Designing a minibinder for ribonuclease VapC

The target is ribonuclease VapC from Bacillota: MIKYMLDTNIIAYAINKSSPEVISNLLKHNPEEICISAITMAELEYGIMHSSKPERNRAALMMFLAEISVVSFDSNAAYDYGVIRQDLQNKGQLIGANDMLIAAQARSLGVTLVTHNVREISRVENLKYEDWCE

The starting binder is: MDLSNLTDEQFAQVVREYGKTLPGAEVSVEYDGEDVDVDVRGSEAAASRVRFLMRLQAVAKSQANEDLPPSFPPDFMKKWRLRRLN

Folding the sequences together gives this model.
């Protein structure tokens, strides 16, 4: 019953900025409906290790993630990745490598990708997306 | 919803108001000495949503208090307890 996948920046807005808009949107939904990609988890793990306060940032992330799912990247997502990457390459509109993996995963699951990077994410066909910073 | 710099009573009111938005749920906040009980009568989904709100407040408190070392479980979650009543 997953409906929404959050990208890395949305999580940073919720945790580090206490964004009232992101928090309000999170609270409109049952946390069981919300997930993040394992790719996003990898980005968050690097961000923790790169930060000036790794212990504090890990504790905050653990608290945030206690209610939501982390979803593994599988062969269905890999198929959509190939389609998306070729399409964007043909258009001269490639986006970031991790963003393509995450977008492919969201599309393969039929879930809405929650992102503030609407300009680039909108380049991906057949992908539902919302900006929870608004 | 701005969760920064809320007093206990301000957050209690946030919890009560949030509870009013949950179909078929009753949410109350009761004080037990220095501890705070958040009681949810309703579905597990309603309880999960209130628990998520409480965890977001715990995150906000943790990030605002840079001078104190982090604790686990956070001091907020030791004081604020969720109970599902059915």
């Amino acid at each position: 019953m997953i409906k929404y996948m959050l990208d890395t920046n949305i999580i940073a807005y919720a945790i580090n900025k206490s964004s009232p808009e992101v928090i309000s949107n999170l609270l409109k939904h049952n946390p069981e409906e919300i997930c993040i990609s394992a790719i996003t988890m990898a980005e968050l793990e690097y961000g923790i290790m790169h930060s000036s306060k790794p212990e504090r940032n890990r504790a905050a992330l653990m608290m945030f993630l206690a209610e939501i799912s982390v979803v593994s990247f599988d062969s269905n997502a890999a198929y959509d990745y190939g389609v998306i990457r070729q399409d964007l390459q043909n258009k001269g509109q490639l986006i970031g490598a991790n963003d393509m993996l995450i977008a492919a995963q969201a599309r393969s699951l039929g879930v809405t990708l929650v992102t503030h990077n609407v300009r680039e994410i909108s380049r991906v066909e057949n992908l539902k997306y919302e900006d929870w910073c608004e | 919803m701005d969760l920064s710099n809320l007093t206990d009573e301000q957050f209690a009111q946030v919890v009560r108001e949030y509870g009013k938005t949950l179909p078929g749920a009753e949410v109350s906040v009761e004080y037990d000495g220095e501890d705070v009980d958040v009681d949810v009568r309703g579905s597990e989904a309603a309880a999960s949503r209130v628990r998520f709100l409480m965890r977001l407040q715990a995150v906000a408190k943790s990030q605002a208090n840079e001078d104190l070392p982090p604790s686990f479980p956070p001091d907020f979650m030791k004081k604020w307890r969720l109970r599902r009543l059915n």

All structures and binding outcomes here come from computer prediction, and none has been measured in an experiment.

1. Problem: Binder E66, in a loop, forms a salt bridge with target K53 and a hydrogen bond from its backbone to target R56. What does E66L do?

Solution: The mutant is predicted to bind much more weakly. L66 moves against target I15, N16 and N57, and binder S62, N65 and P70 lose contacts with R56. The glutamate probably holds this loop beside the target's positive K53 and R56, which leucine cannot do. The starting design stays.

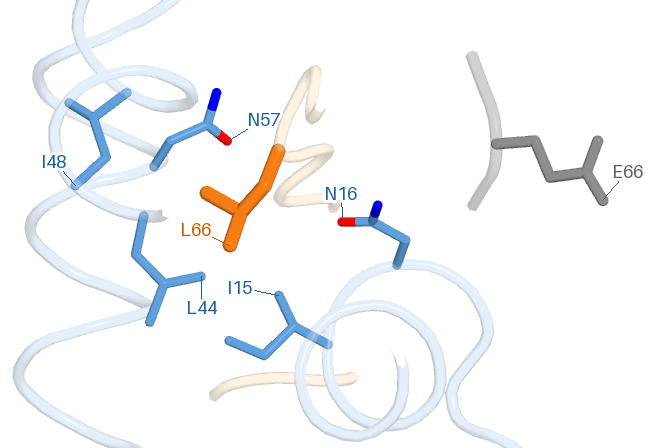
E66L near target I15, N16 and N57, with the old binder laid onto the new pose, the old side chain gray, the new one orange and target residues blue. In every panel, a dashed line is a polar contact in that particular model; some don't hold up in repeat predictions, and the text doesn't count them.

2. Problem: F52, on the binder's second helix, rests against target L26, P31, E67 and I68. How does F52M compare?

Solution: Predicted binding is essentially unchanged, and the mutation is not kept. M52 still meets P31 and now reaches target L27 and F64. A flexible hydrophobic side chain can apparently cover this greasy patch about as well as a ring.

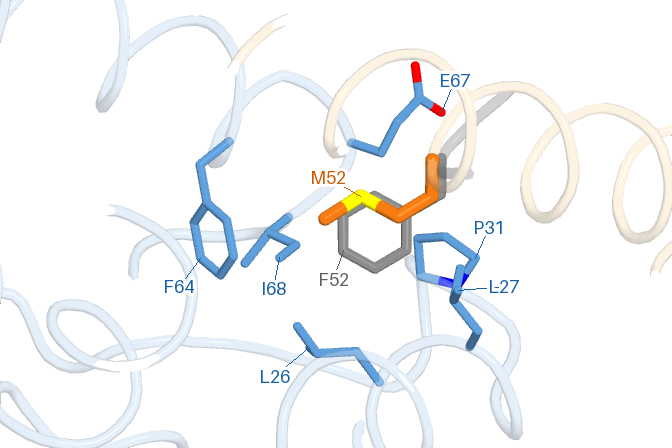
F52M with target L26, L27, P31, F64, E67 and I68.

3. Problem: Y18, on the binder's first helix, touches target L27 and hydrogen-bonds to its backbone. Q63, on the second, touches target I15 and A60 and hydrogen-bonds to N16, while loop residue D67 grazes target R56. What follows from Y18Q, Q63K and D67P?

Solution: Predicted binding is sharply reduced, so all three are dropped. Q18 only brushes L27, K63 only brushes R56, and P67 makes no lasting contact. Two hydrogen-bonding anchors go at once, which may explain the result, but their shares cannot be separated.

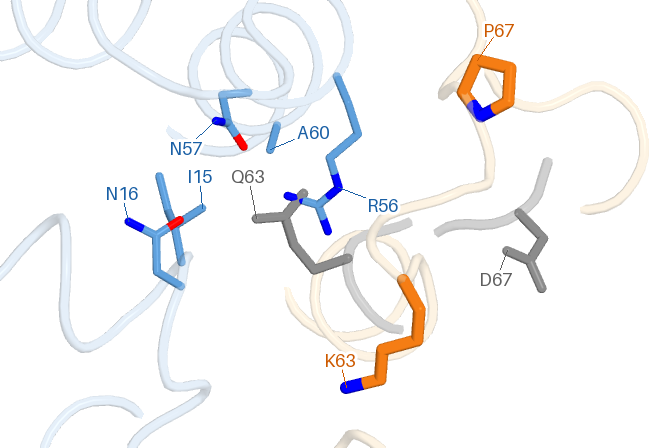
Q63K and D67P near target I15, N16, R56 and A60.

4. Problem: Binder Y18 holds target L27, A45 on the second helix skims target N30, and P70 on the third lies against target E55 and R56. What happens with Y18H, A45R and P70D?

Solution: The mutant is predicted to bind about as well as before and is set aside. H18 keeps the L27 contact without the hydrogen bond. R45 forms salt bridges with target E32 and E33. D70 hydrogen-bonds to the backbone of E55 and R56 but sits near E55's negative charge. Gains and losses may cancel.

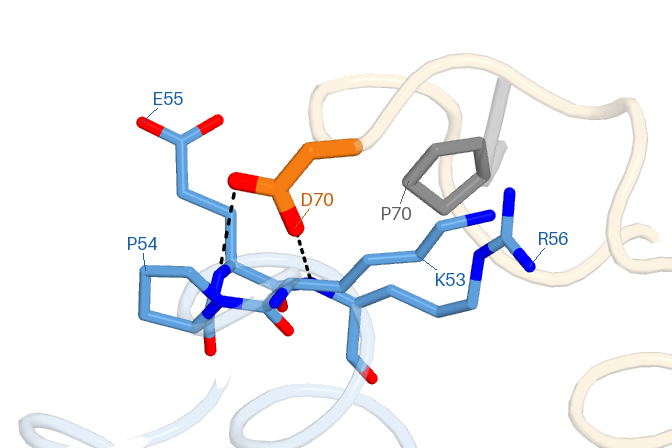
P70D beside target K53, E55 and R56, with the old binder laid onto the new pose.

5. Problem: At the binder's N-terminus, M1 touches target L27 and uses its backbone to hydrogen-bond with P20 and S24. Binder A60, on the second helix, grazes target S18, and P70 meets target E55 and R56. How do M1R, A60Q and P70L fare?

Solution: Predicted binding is reduced, and the starting design remains the best so far. L70 keeps the proline's partners and Q60 hydrogen-bonds to the backbone of target A14, but R1 makes only glancing contacts. A loosened N-terminus is one possible cause among the three changes.

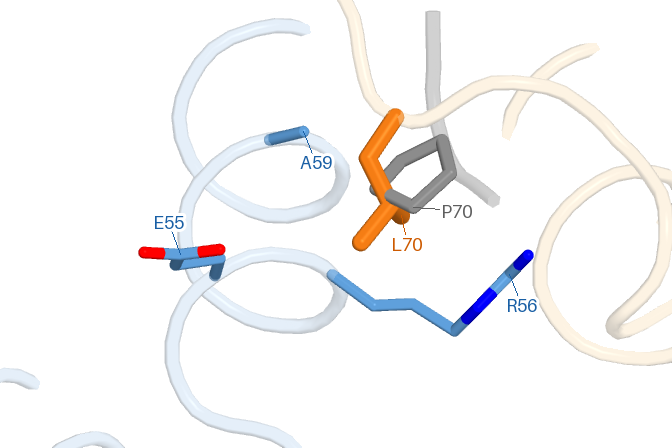
P70L with target E55, R56 and A59.

6. Problem: On the binder's second helix, A45 skims target N30, and R49 touches target H29 and N30 while hydrogen-bonding to the backbone of L27 and K28. Binder R55 meets target M63 and A66 and pairs with E67. What about A45R, R49V and R55M?

Solution: This mutant is predicted to bind far more weakly and is discarded. It has no reliable placement on the target, so contacts cannot explain the result. Valine is a poor helix former and methionine cannot make a salt bridge, but neither can be singled out.

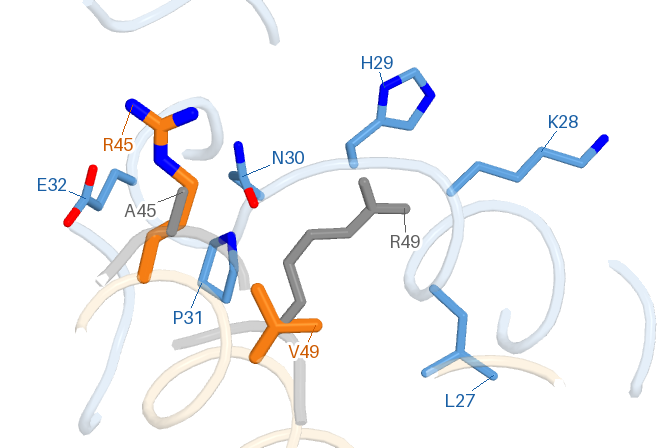
R49V and A45R near target residues L27 through E32.

7. Problem: Binder R49 reaches the backbone of target L27 and K28, where a helix ends. What does R49Y do alone?

Solution: Predicted binding falls steeply, and arginine stays. Again the binder's position is too uncertain to read contacts from. One possibility is that a bulky, rigid ring does not fit beside the target's H29 and N30 loop.

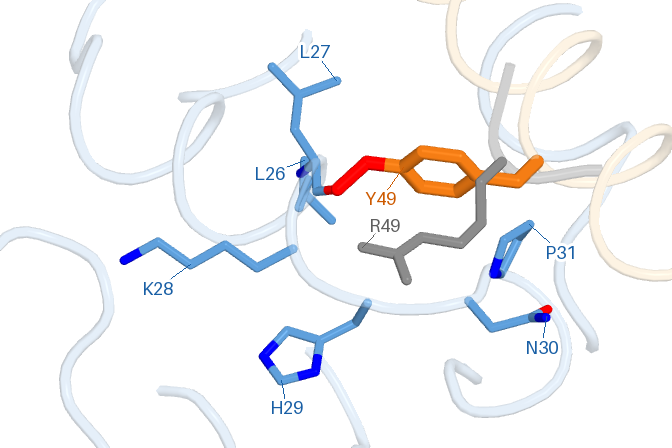
R49Y near target residues L26 through P31.

8. Problem: Binder loop residue L68 hydrogen-bonds to target R56 through its backbone. Does L68F change anything?

Solution: Predicted binding holds level, and leucine is retained. F68 has no persistent target contact, while binder Q63 picks up hydrogen bonds to R56. The leucine side chain probably contributes little, and the new bonds may offset the lost one.

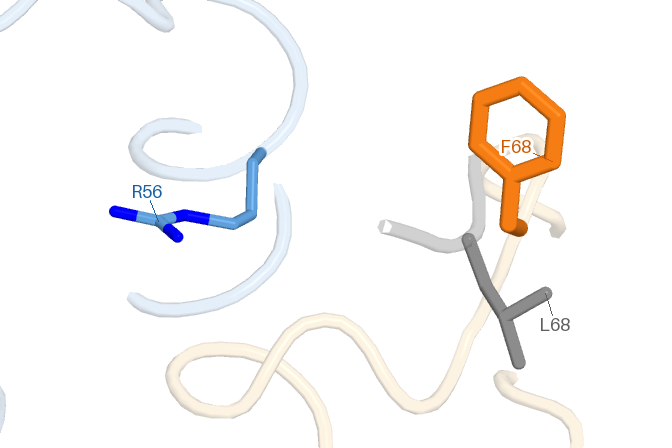
L68F near target R56.

9. Problem: Binder M1 holds target P20, S24 and L27, nearby L3 touches target I23, and F52 covers target L26, P31, E67 and I68. What is the effect of M1F, L3Y and F52Y?

Solution: The mutant is predicted to bind much more weakly and is not kept. Y3 and Y52 keep their partners, and Y52 adds a hydrogen bond to the backbone of target F64, but F1 only brushes P20. The detached terminus or a hydroxyl in a greasy site could be costly, though the contacts do not settle which.

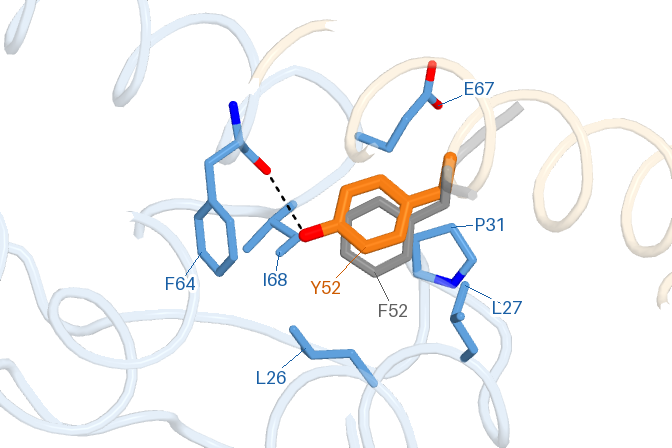
F52Y with target L26, P31, F64, E67 and I68.

10. Problem: V59, on the binder's second helix, nestles among target I15, A60 and M63. What happens with V59D?

Solution: Predicted binding is greatly reduced, so valine stays. D59 finds a salt bridge with target K17 but leaves I15 and M63, and binder Q63 loses its hold on target I15 and N16. The new ion pair probably cannot repay the cost of putting a charge on this hydrophobic surface.

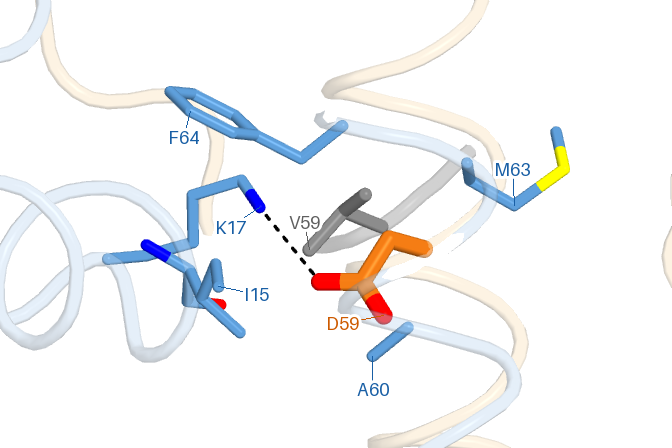
V59D with target I15, K17, A60, M63 and F64.

11. Problem: Along the binder's second helix, A45 skims target N30, S48 touches target P31, and S62 hydrogen-bonds through its backbone to target R56. How do A45R, S48R and S62Y compare?

Solution: The mutant is predicted to bind more tightly and becomes the best design so far, carrying all three mutations forward. R45 pairs with target E32 and E33, and R48 with E32. Y62 spreads over target R56, A59, A60 and M63 and adds a hydrogen bond to the R56 backbone. Both complementary charge and greater buried surface plausibly help, but no single mutation can take the credit.

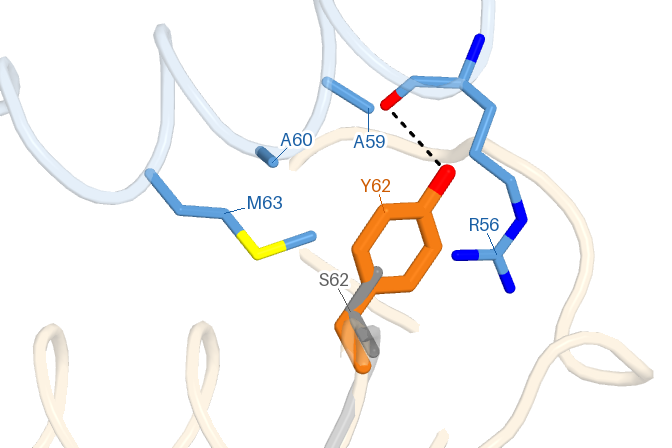
S62Y with target R56, A59, A60 and M63.

12. Problem: Binder R45 now pairs with target E32 and E33, Y62 covers target R56, A59, A60 and M63, and Q63 hydrogen-bonds to target I15 and N16. What do R45S, Y62T and Q63W do?

Solution: Predicted binding is reduced, and none is kept. S45 hydrogen-bonds to target N30 but has no salt bridges, T62 makes only faint contacts, and W63 lies against target I15, N16 and N57. Losing the tyrosine's broad coverage is a plausible cause, although it is not tested alone.

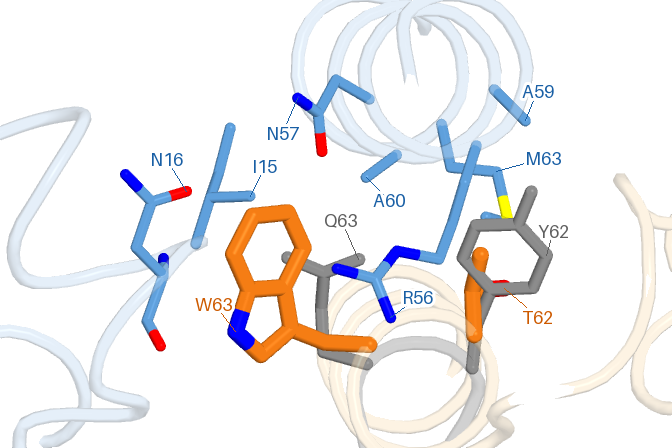
Q63W and Y62T with target I15, N16, R56, A59 and A60.

13. Problem: Binder R55 touches target A66 and forms a salt bridge with target E67. How does R55Q fare?

Solution: There is no appreciable change in predicted binding, and arginine is retained. Q55 touches only A66. The salt bridge seems dispensable here, perhaps because water competes well for charges at the protein surface.

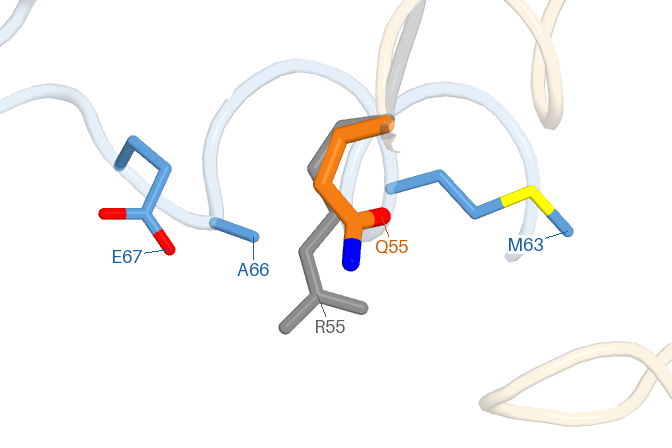
R55Q with target M63, A66 and E67.

14. Problem: Binder R48 touches target P31 and pairs with E32, and L56, on the same helix, sits against target L26, L27 and F64. S71, on the third helix, grazes target A59 and M63. What follows from R48L, L56E and S71D?

Solution: The mutant is predicted to bind far more weakly and is dropped. No dependable arrangement of the complex emerges, so any explanation is tentative. L56E puts a charge against hydrophobic residues, as V59D does, but the other two mutations may also contribute.

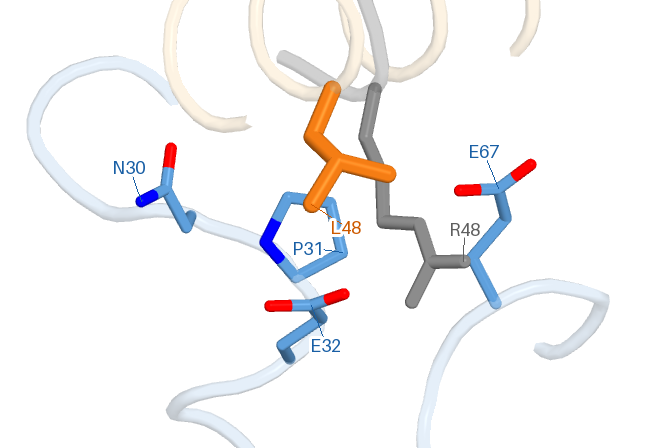
R48L near target N30, P31, E32 and E67.

15. Problem: Binder Y62 covers target R56, A59, A60 and M63, and Q63 bonds to target I15 and N16. F72, on the third helix, meets target M62, M63 and A66. What about Y62E, Q63W and F72I?

Solution: Predicted binding drops sharply, and the best design so far stands. E62 keeps only its backbone bond to R56, W63 touches only N16, and I72 comes away from the target. Removing two rings from around M63 probably matters, though the loss cannot be assigned to one mutation.

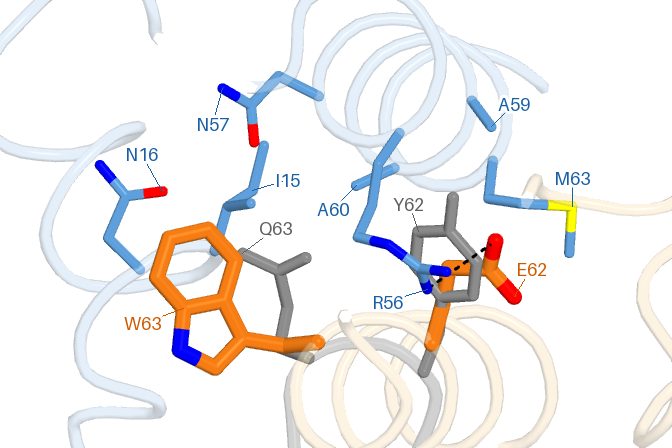
Q63W and Y62E with target I15, N16, R56, A60 and M63.

16. Problem: Binder R45 contacts target N30 and forms salt bridges with target E32 and E33. What does the charge reversal R45E do?

Solution: Predicted binding stays about the same, and the mutation is not adopted. E45 touches N30 and has neither salt bridge. Those bridges apparently add little, which suggests that the gain in mutant 11 owes more to S48R, S62Y or both.

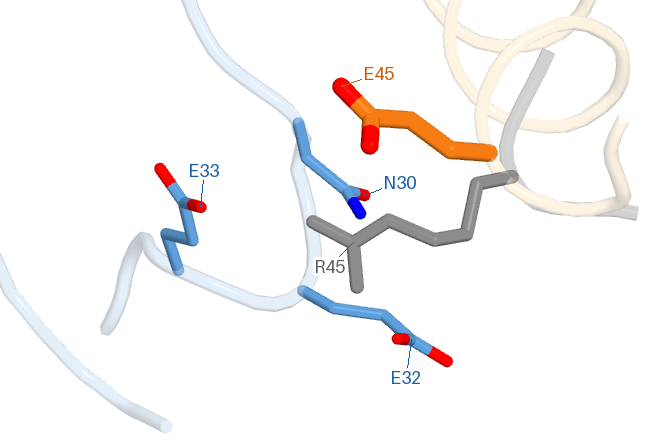
R45E with target N30, E32 and E33.

17. Problem: Binder M1 lies on target L27, with its backbone hydrogen-bonded to P20 and S24. How does M1W compare?

Solution: The mutant is predicted to bind about equally well, and methionine stays. W1 loses the P20 bond but keeps the S24 bond and the L27 contact, while binder D2 meets P20. Size alone seems no obstacle, provided the terminus stays on the target.

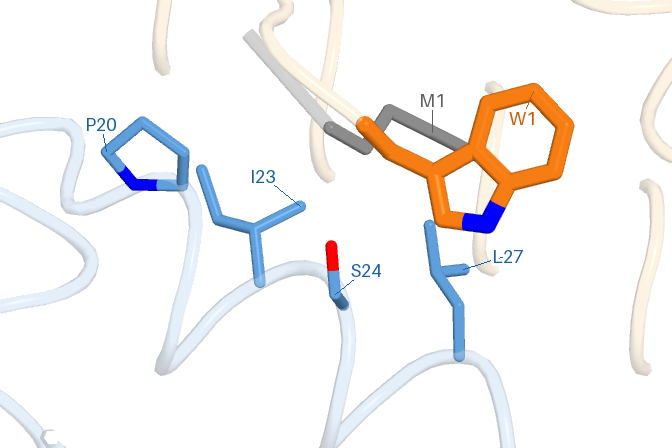
M1W with target P20, I23, S24 and L27.

18. Problem: P73, on the binder's third helix, has no lasting contact with the target. What happens with P73L?

Solution: Predicted binding is improved, and this mutant becomes the best design so far. L73 settles against target A59 and M63, where Y62 gives way, and binder R55 and M77 regain contact with M63. Leucine probably helps bury this hydrophobic patch, and replacing a proline may also let the helix sit differently.

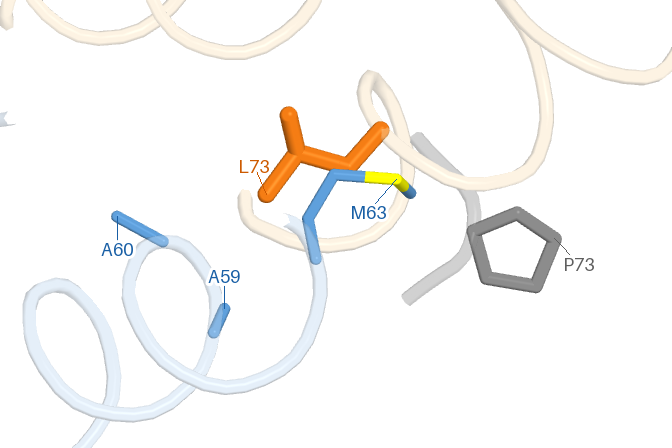
P73L with target A59, A60 and M63, with the old binder laid onto the new pose.

19. Problem: Binder R49 still hydrogen-bonds to the backbone of target L27 and K28 and touches H29 and N30. What is the effect of R49A?

Solution: Predicted binding is about unchanged, and arginine is kept. A49 only brushes target N30 and P31, while binder R48 trades its E32 salt bridge for contact with target E67. The hydrogen bonds of R49 seem unnecessary in this design. The loss with R49Y may therefore reflect poor fit, although that mutation is made in the starting design.

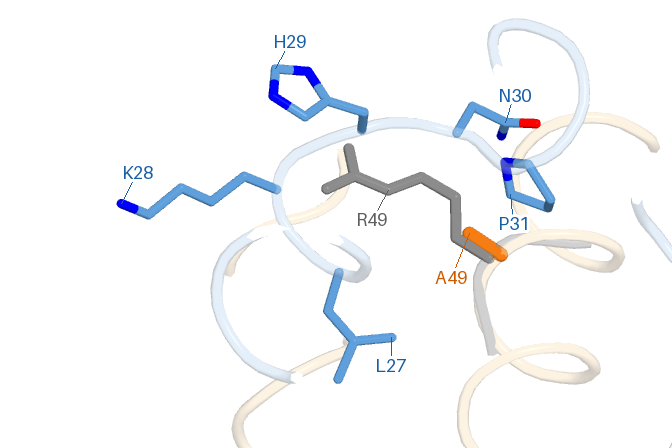
R49A near target residues L27 through P31.

The best design overall is mutant 18, which carries A45R, S48R, S62Y and P73L and is predicted to bind much more tightly than the starting design, with a confidently modelled interface: MDLSNLTDEQFAQVVREYGKTLPGAEVSVEYDGEDVDVDVRGSERAARRVRFLMRLQAVAKYQANEDLPPSFLPDFMKKWRLRRLN

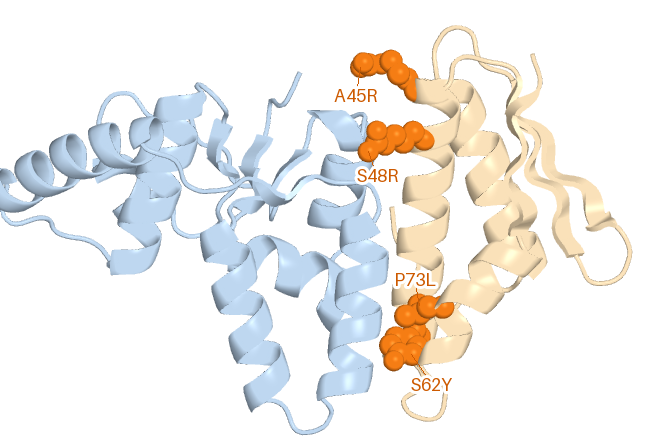
The final complex, with the target pale blue, the binder pale orange and side chains that differ from the start as orange spheres.

The predictions favor a binder whose second helix lays hydrophobic side chains along the target's I15, L26, L27, M63 and F64. Binder position 52 takes phenylalanine or methionine, with leucine at 56 and valine at 59. Tyrosine at 62 and leucine at 73 extend the coverage across target A59, A60 and M63, although only the leucine is tested alone.

At one end, the predictions favor glutamate at binder 66, facing target K53 beside the loop's backbone bonds to R56. Glutamine at 63, bonded to target N16, is the safer choice, since every mutant replacing it has weaker predicted binding, albeit alongside other mutations. At the other end, methionine or tryptophan at binder 1 keeps contact with target L27.

Arginines at binder 45, 48 and 55 complement target E32, E33 and E67, but those at 45 and 55 can each be replaced with little predicted effect, as can the one at 49 with alanine. The changes to avoid are acidic residues on the hydrophobic face, a greasy replacement for binder E66, and a bulky ring at position 49.